Designing a minibinder for a Leptospira PF11681 family protein

The target is a PF11681 family protein from Leptospira: MADKFLGTYDPSQVTLSISGRLVSGFFDGTFISIKRTDSENYKTHVGAKGEVSRTKNNNTTGSITFTLKGTSPDNAFLDLIKYQPSAFPVLVKNNSDGKFMAVASQAWINTEPDKEFGLEETGVEWVLMCADLNKSHLPS

The starting binder is: SYEDNVMLLRQLSELVDLHEALMEEGFGSVEFLPEIIRAIAEVVRRASQGIPMSPAEVDELSYSLESLMEKSRRVLREGRANQ

Structure prediction before any mutation:
């Protein structure tokens, strides 16, 4: 097989949906970060005679951190839902090469972001906690 | 099985694409769009359990995904026709 791998990542093809609403106006740099609280699938145990067992990790919690421009209208949307008691669904998707999704059916705004004003526009960092965060790369 | 997992992942990928098209073009109700996300989350959650699903469970998930994809295609088609 002779062809070299070539993949094209397009950051404009990374989308975030919160409660069915597409969020826009992302800040620069790393604008979305997706992390499981505990990323180990199993904890391995080795007995005195080499017996091996595994304890399954059932912790499905995680976080989605994203940063919006201070001028993004979606900051106002998030302010409206930041105190709501009911959890909401969230989906992150990359539509370009390296197709990927992260999804949770029960997320909430866990940390109210600080707001700063200076000579240059600053980002507003939002943190979603997810009870059931799952992520997967998708086939082309 | 391997083939079942590939089928479900392809269905999920299409449903995610349909969801994004609905959002970008401004179609779909405020109730339907989150419903799609919840369905995606449920399928991924069940697939991530580490216990193989029975053929009946796979058929149930595949049917549910296909039903949502058909509804999504209909909403998208009708929305585009009205533009």
């Amino acid at each position: 097989m002779a062809d070299k791998f070539l993949g094209t990542y397009d950051p404009s093809q990374v989308t975030l949906s919160i409660s069915g609403r597409l969020v826009s106006g992302f800040f620069d740099g790393t604008f979305i970060s997706i992390k499981r609280t505990d990323s180990e699938n199993y904890k391995t145990h080795v007995g005195a005679k080499g017996e091996v067992s595994r304890t399954k990790n059932n912790n499905t919690t995680g976080s989605i951190t994203f940063t919006l421009k201070g001028t993004s209208p979606d900051n106002a949307f998030l302010d409206l839902i930041k105190y709501q008691p009911s959890a909401f669904p969230v989906l992150v998707k990359n539509n370009s090469d390296g197709k990927f999704m992260a999804v949770a059916s029960q997320a909430w705004i866990n940390t109210e972001p600080d707001k700063e004003f200076g000579l240059e526009e600053t980002g507003v960092e939002w943190v979603l906690m997810c009870a059931d965060l799952n992520k997967s790369h998708l086939p082309s | 099985s391997y083939e079942d997992n590939v089928m479900l992942l392809r269905q999920l990928s299409e449903l995610v694409d349909l969801h994004e098209a609905l959002m970008e073009e401004g179609f779909g109700s405020v109730e339907f769009l989150p419903e799609i996300i919840r369905a995606i989350a449920e399928v991924v959650r069940r697939a991530s359990q580490g216990i193989p699903m029975s053929p009946a469970e796979v058929d149930e998930l595949s049917y549910s995904l296909e039903s949502l994809m058909e509804k999504s295609r209909r909403v998208l088609r009708e929305g585009r026709a009205n533009q």

All structures and binding effects here are computed estimates, untested by experiment.

1. Following S48D, how does the binder compare with the starting sequence? It is predicted to bind better and becomes the parent sequence. The start cannot be placed reliably on the target, so S48's contacts are unknown. D48, in helix 2, rests against target N134 and K135 and hydrogen-bonds to the K135 backbone, which may help anchor the helix.

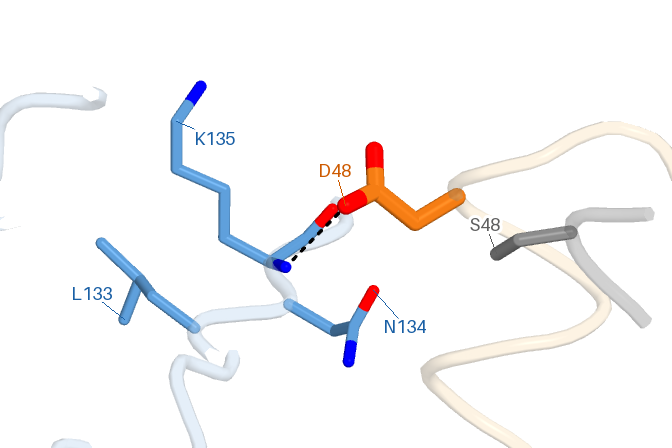
S48D beside target L133, N134 and K135, with the old binder laid onto the new pose, the old side chain gray, the new one orange and target residues blue. Here and below, any dashes link polar atoms that lie close in one sampled model; a bond that most other predictions lack is treated as absent in the text.

2. Does M23E make the binder less sticky toward the target? Yes, predicted binding weakens, so M23 stays. This helix 1 methionine lies against target G20 and L22, whereas the glutamate variant has no reliable placement. A charged group probably suits this nonpolar patch poorly.

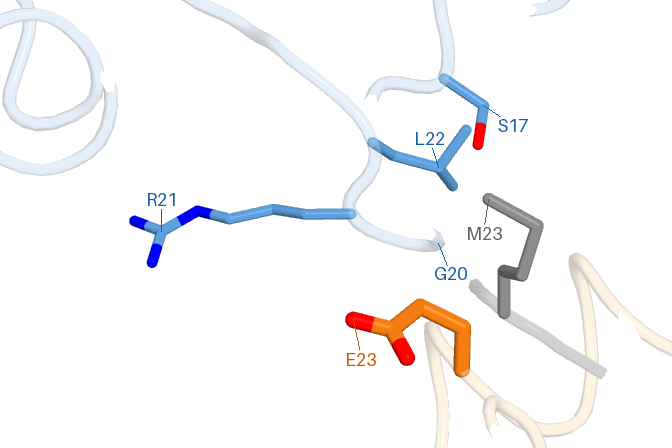
M23E with target S17, G20, R21 and L22.

3. Are D17P and D48G together favourable or unfavourable for binding? They are predicted to be unfavourable, and neither is kept. In helix 1, P17 loses the salt bridge to target K93, which binder E20 takes over while leaving target T15. G48 trades the contacts with target N134 and K135 for a backbone hydrogen bond to S136. Proline and glycine can also destabilize helices, so either edit could be responsible.

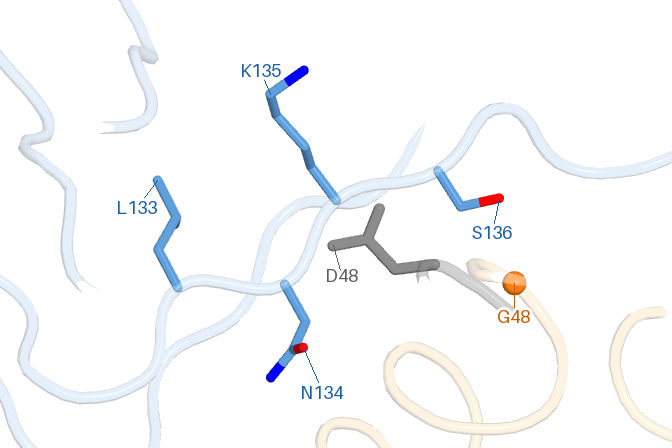
D48G with target L133, N134, K135 and S136.

4. How does L12A change affinity? It raises predicted affinity greatly and joins the parent sequence. L12, in helix 1, has no consistent target contact, and A12 only grazes target M101. Elsewhere, binder I40 now meets M101, and the backbone of binder Q49 hydrogen-bonds to target K56. Removing bulk may let the helices settle better against the target.

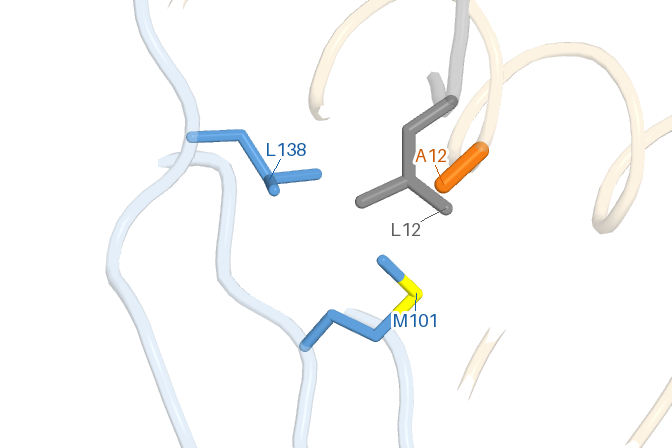
L12A with target M101 and L138.

5. Does the Q49N variant outperform the parent sequence? No, their modelled binding is alike, and Q49 stays. At this helix 2 position, both residues hydrogen-bond to target N134 and, through the backbone, to target K56. The shorter amide apparently does the same job.

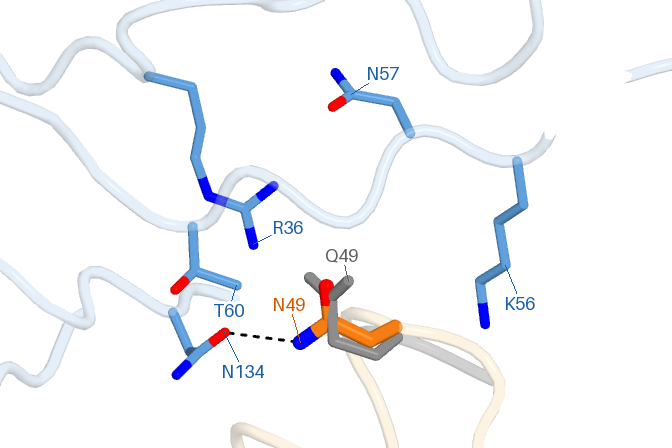
Q49N with target R36, K56, N57, T60 and N134.

6. After D48Q, how does binding compare with that of the parent sequence? It is predicted to be worse, so D48 remains. In the current parent, D48 also forms a salt bridge with target R36. Glutamine keeps the hydrogen bond to the target K135 backbone but loses that bridge and the packing against N134 and K135. Binder Q49 also loses its bond to target K56, although binder I37 gains contact with target V103. The negative charge probably matters here.

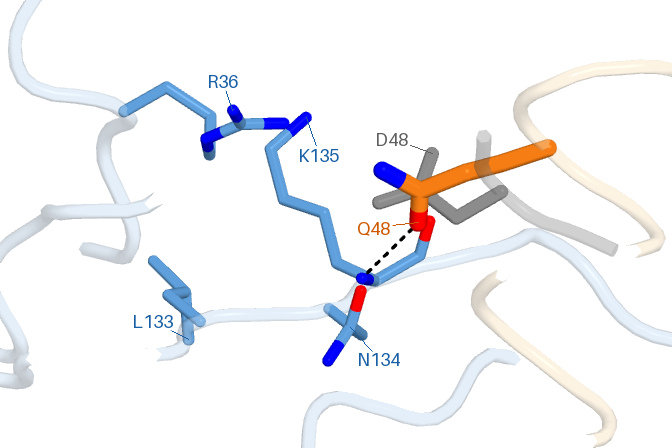
D48Q with target R36, L133, N134 and K135.

7. Does Q49E loosen the binder's grip? Yes, modelled binding is weaker, and the edit is dropped. E49 still hydrogen-bonds to target N134 but loses the backbone bond to target K56. New contacts from binder E20 to target L22 and binder D48 to N134 do not compensate. A second negative charge beside D48 may shift this end of the helix.

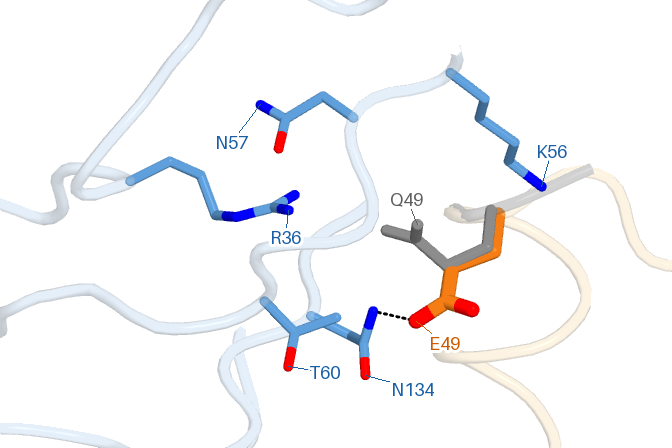
Q49E with target R36, K56, N57, T60 and N134.

8. Is R10N favourable or unfavourable? It looks neutral in the prediction, so R10 stays. This helix 1 arginine hydrogen-bonds to the backbone of target S140, while asparagine only brushes target P139. Binder I40 also loses contact with target M101, suggesting that neither lost interaction is essential.

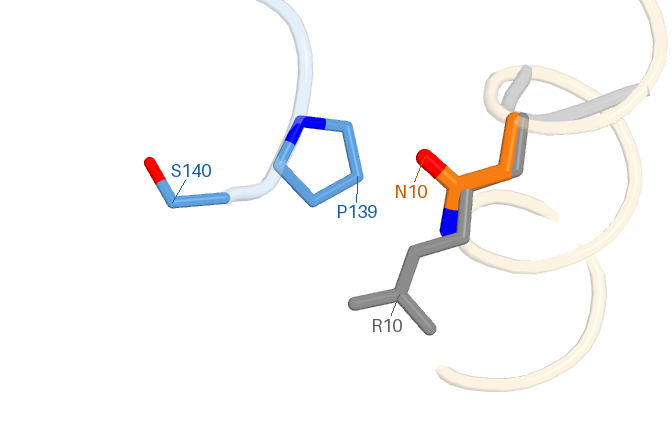
R10N with target P139 and S140.

9. What do V16A and P34N together do to affinity? They are predicted to raise it, and both enter the parent sequence. In helix 1, V16 touches target L91, K93 and M101; alanine keeps only K93, and binder S13 loses its hydrogen bonds to that lysine. In helix 2, P34 has no lasting target contact, whereas N34 meets target S19 and P89 and hydrogen-bonds to the G20 backbone. Binder L33 also reaches G20. These loop contacts plausibly outweigh the losses, but neither edit is tested alone.

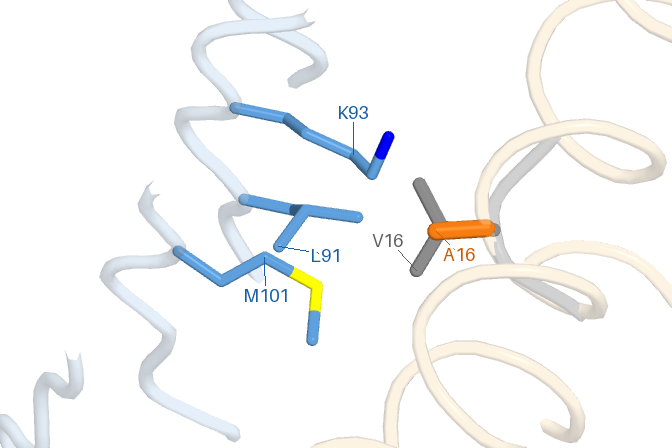
V16A with target L91, K93 and M101.

10. Does the E24R variant bind better than the parent sequence? No, they are expected to perform alike, and E24 stays. Both helix 1 side chains lie against target L22, probably through their hydrocarbon portions, which would explain why reversing the charge matters little.

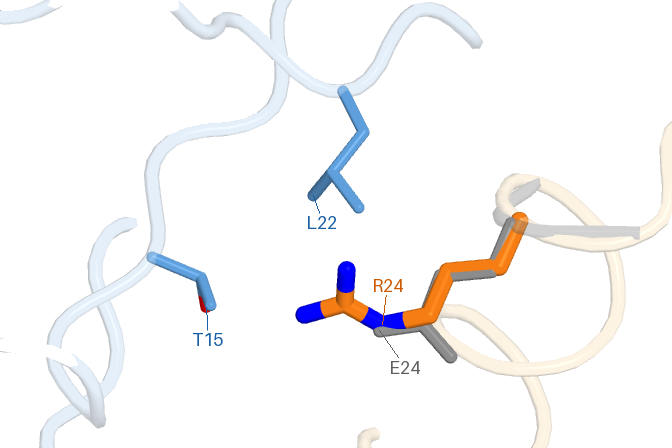
E24R with target T15 and L22.

11. With Q49N made in the updated parent sequence, how does binding compare? It is again predicted to be comparable, and Q49 is retained. Asparagine preserves the hydrogen bonds to target K56 and N134. It lacks the contact that glutamine now makes with target T60, apparently at little cost.

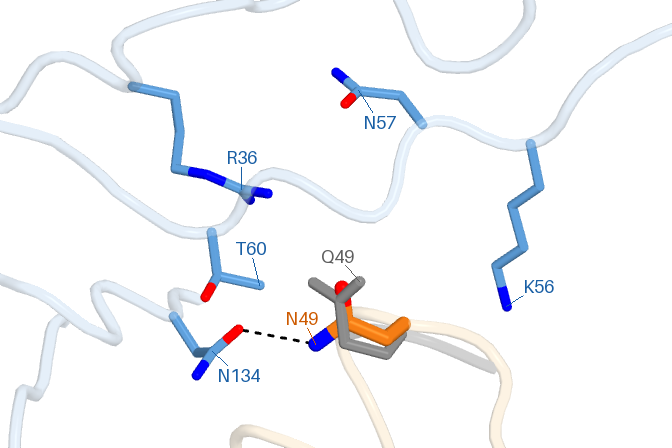
Q49N with target R36, K56, N57, T60 and N134.

12. With A16L and Q49L, does the binder become less sticky? Yes, predicted binding falls sharply, and both edits are discarded. L16 adds target L91 and M101 to its K93 contact, and binder S13 regains its bonds to K93. L49 keeps target K56 and T60, but its nonpolar side chain cannot hydrogen-bond to N134. Binder E20 also loses its bond to target N95, and binder N34 lets go of target S19 and G20. Bulk at position 16 may displace the binder, but its effect cannot be separated from the loss of the amide at 49.

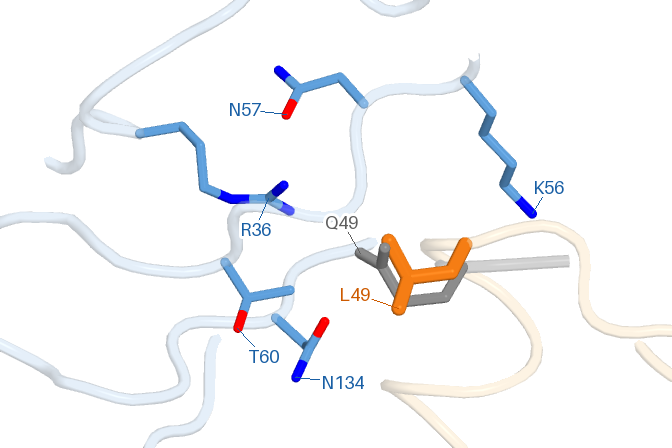
Q49L with target R36, K56, N57, T60 and N134.

13. Does L9I help or hurt binding? Its computed effect is about neutral, so L9 remains. This helix 1 leucine contacts target L138 and P139. Isoleucine keeps only L138, which binder S13 now touches too. Either hydrophobic shape seems adequate.

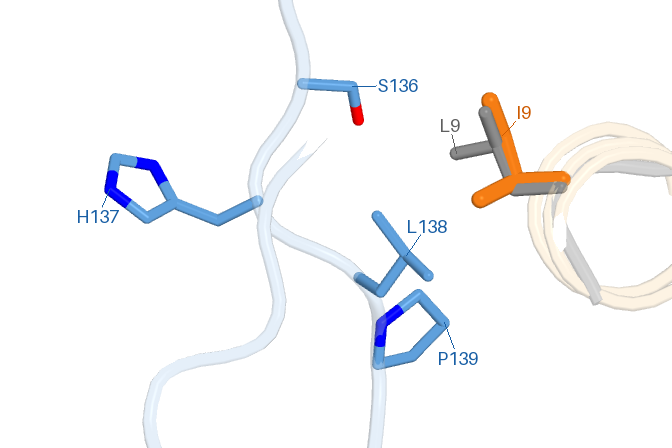
L9I with target S136, H137, L138 and P139.

14. How does L33D affect affinity? It lowers predicted affinity and is not kept. L33, in helix 2, sits against target G20, which aspartate scarcely reaches. Binder N34 loses target S19 and G20, and binder Q49 loses target T60, although binder I37 gains target L91. Leucine's nonpolar contact may hold the neighbouring N34 in place against the loop.

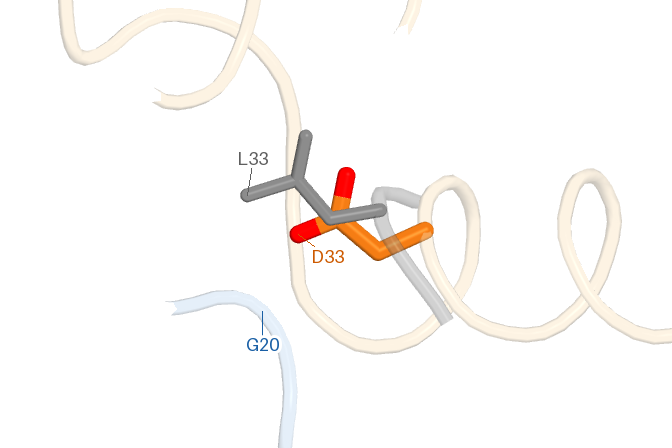
L33D with target G20.

15. Does the variant with S13Y and E24H outperform the parent sequence? No, predicted binding is similar, and neither edit is adopted. S13, in helix 1, only skims target K93, M101 and L138. Tyrosine presses against these and K99 and hydrogen-bonds to the target N94 backbone, while binder E20 gains a salt bridge to K93. However, H24 has less contact with target L22 than E24 does, and binder L9 loses L138. Gains and losses may cancel.

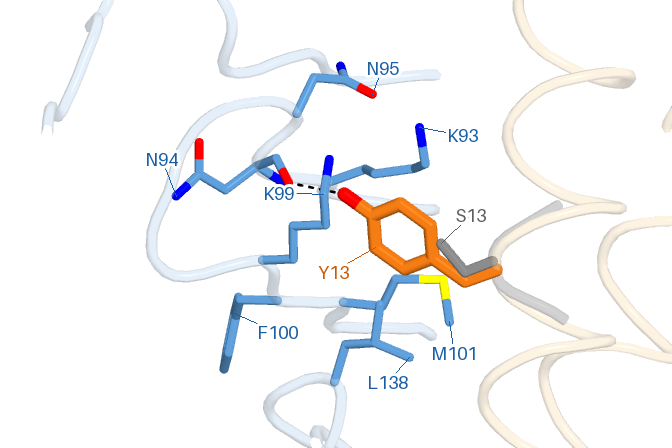
S13Y with target K93, N94, N95, K99, F100, M101 and L138.

16. Following R38V, how does the binder compare with the parent sequence? Its modelled binding is about the same, so R38 stays. Both helix 2 residues make only glancing contact with target S105, suggesting a peripheral position. Binder I37 gains contact with target L91 without evident benefit.

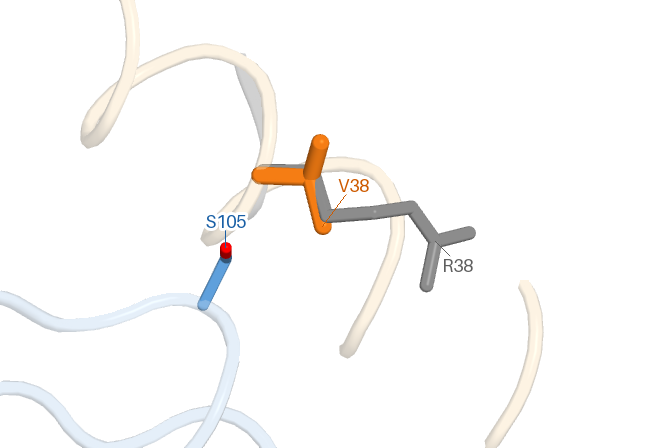
R38V with target S105.

17. Does V6M make the binder less sticky? No, it is predicted to hold about equally well, and V6 remains. Both hydrophobic residues reach target P139 from helix 1. Binder R10 exchanges its hydrogen bond to target S140 for contact with P139, apparently an even trade.

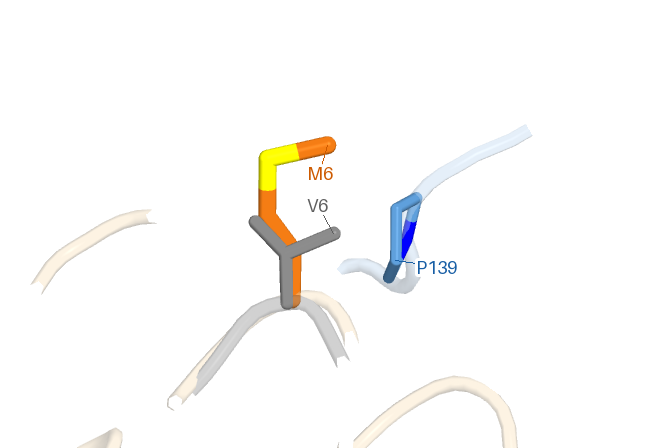
V6M with target P139.

The best design overall is variant 9, which carries L12A, V16A, P34N and S48D. It has a confidently modelled interface and is predicted to bind far better than the start.

Its sequence is: SYEDNVMLLRQASELADLHEALMEEGFGSVEFLNEIIRAIAEVVRRADQGIPMSPAEVDELSYSLESLMEKSRRVLREGRANQ

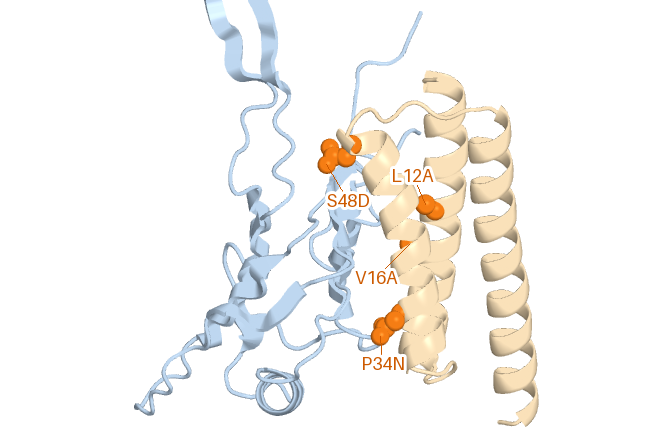
The final complex, with the target pale blue, the binder pale orange and side chains that differ from the start as orange spheres.

What does this target want from a binder? On helix 2, the predictions favour aspartate at 48, facing target R36 and K135, and a neutral amide at 49 to hydrogen-bond with target N134. They also favour nonpolar L33 and, in combination with a small A16, polar N34 against the target's G20 loop. Between these sites, binder I37, I40, A41 and V44 form a hydrophobic face over target P89, M101 and V103, though no variant tests them.

On helix 1, the predictions favour a small residue at 12 and a nonpolar one at 23, against target G20 and L22. Binder D17 pairs with target K93, and binder E20 hydrogen-bonds to target T15 and N95. Binder positions 6, 9, 10, 24 and 38 tolerate the replacements tried. The predictions argue against acidic residues at 23, 33 or 49 and against losing the charge at 48. Less certainly, because the edits come in pairs, they also disfavour proline at 17 with glycine at 48, and leucines at 16 and 49.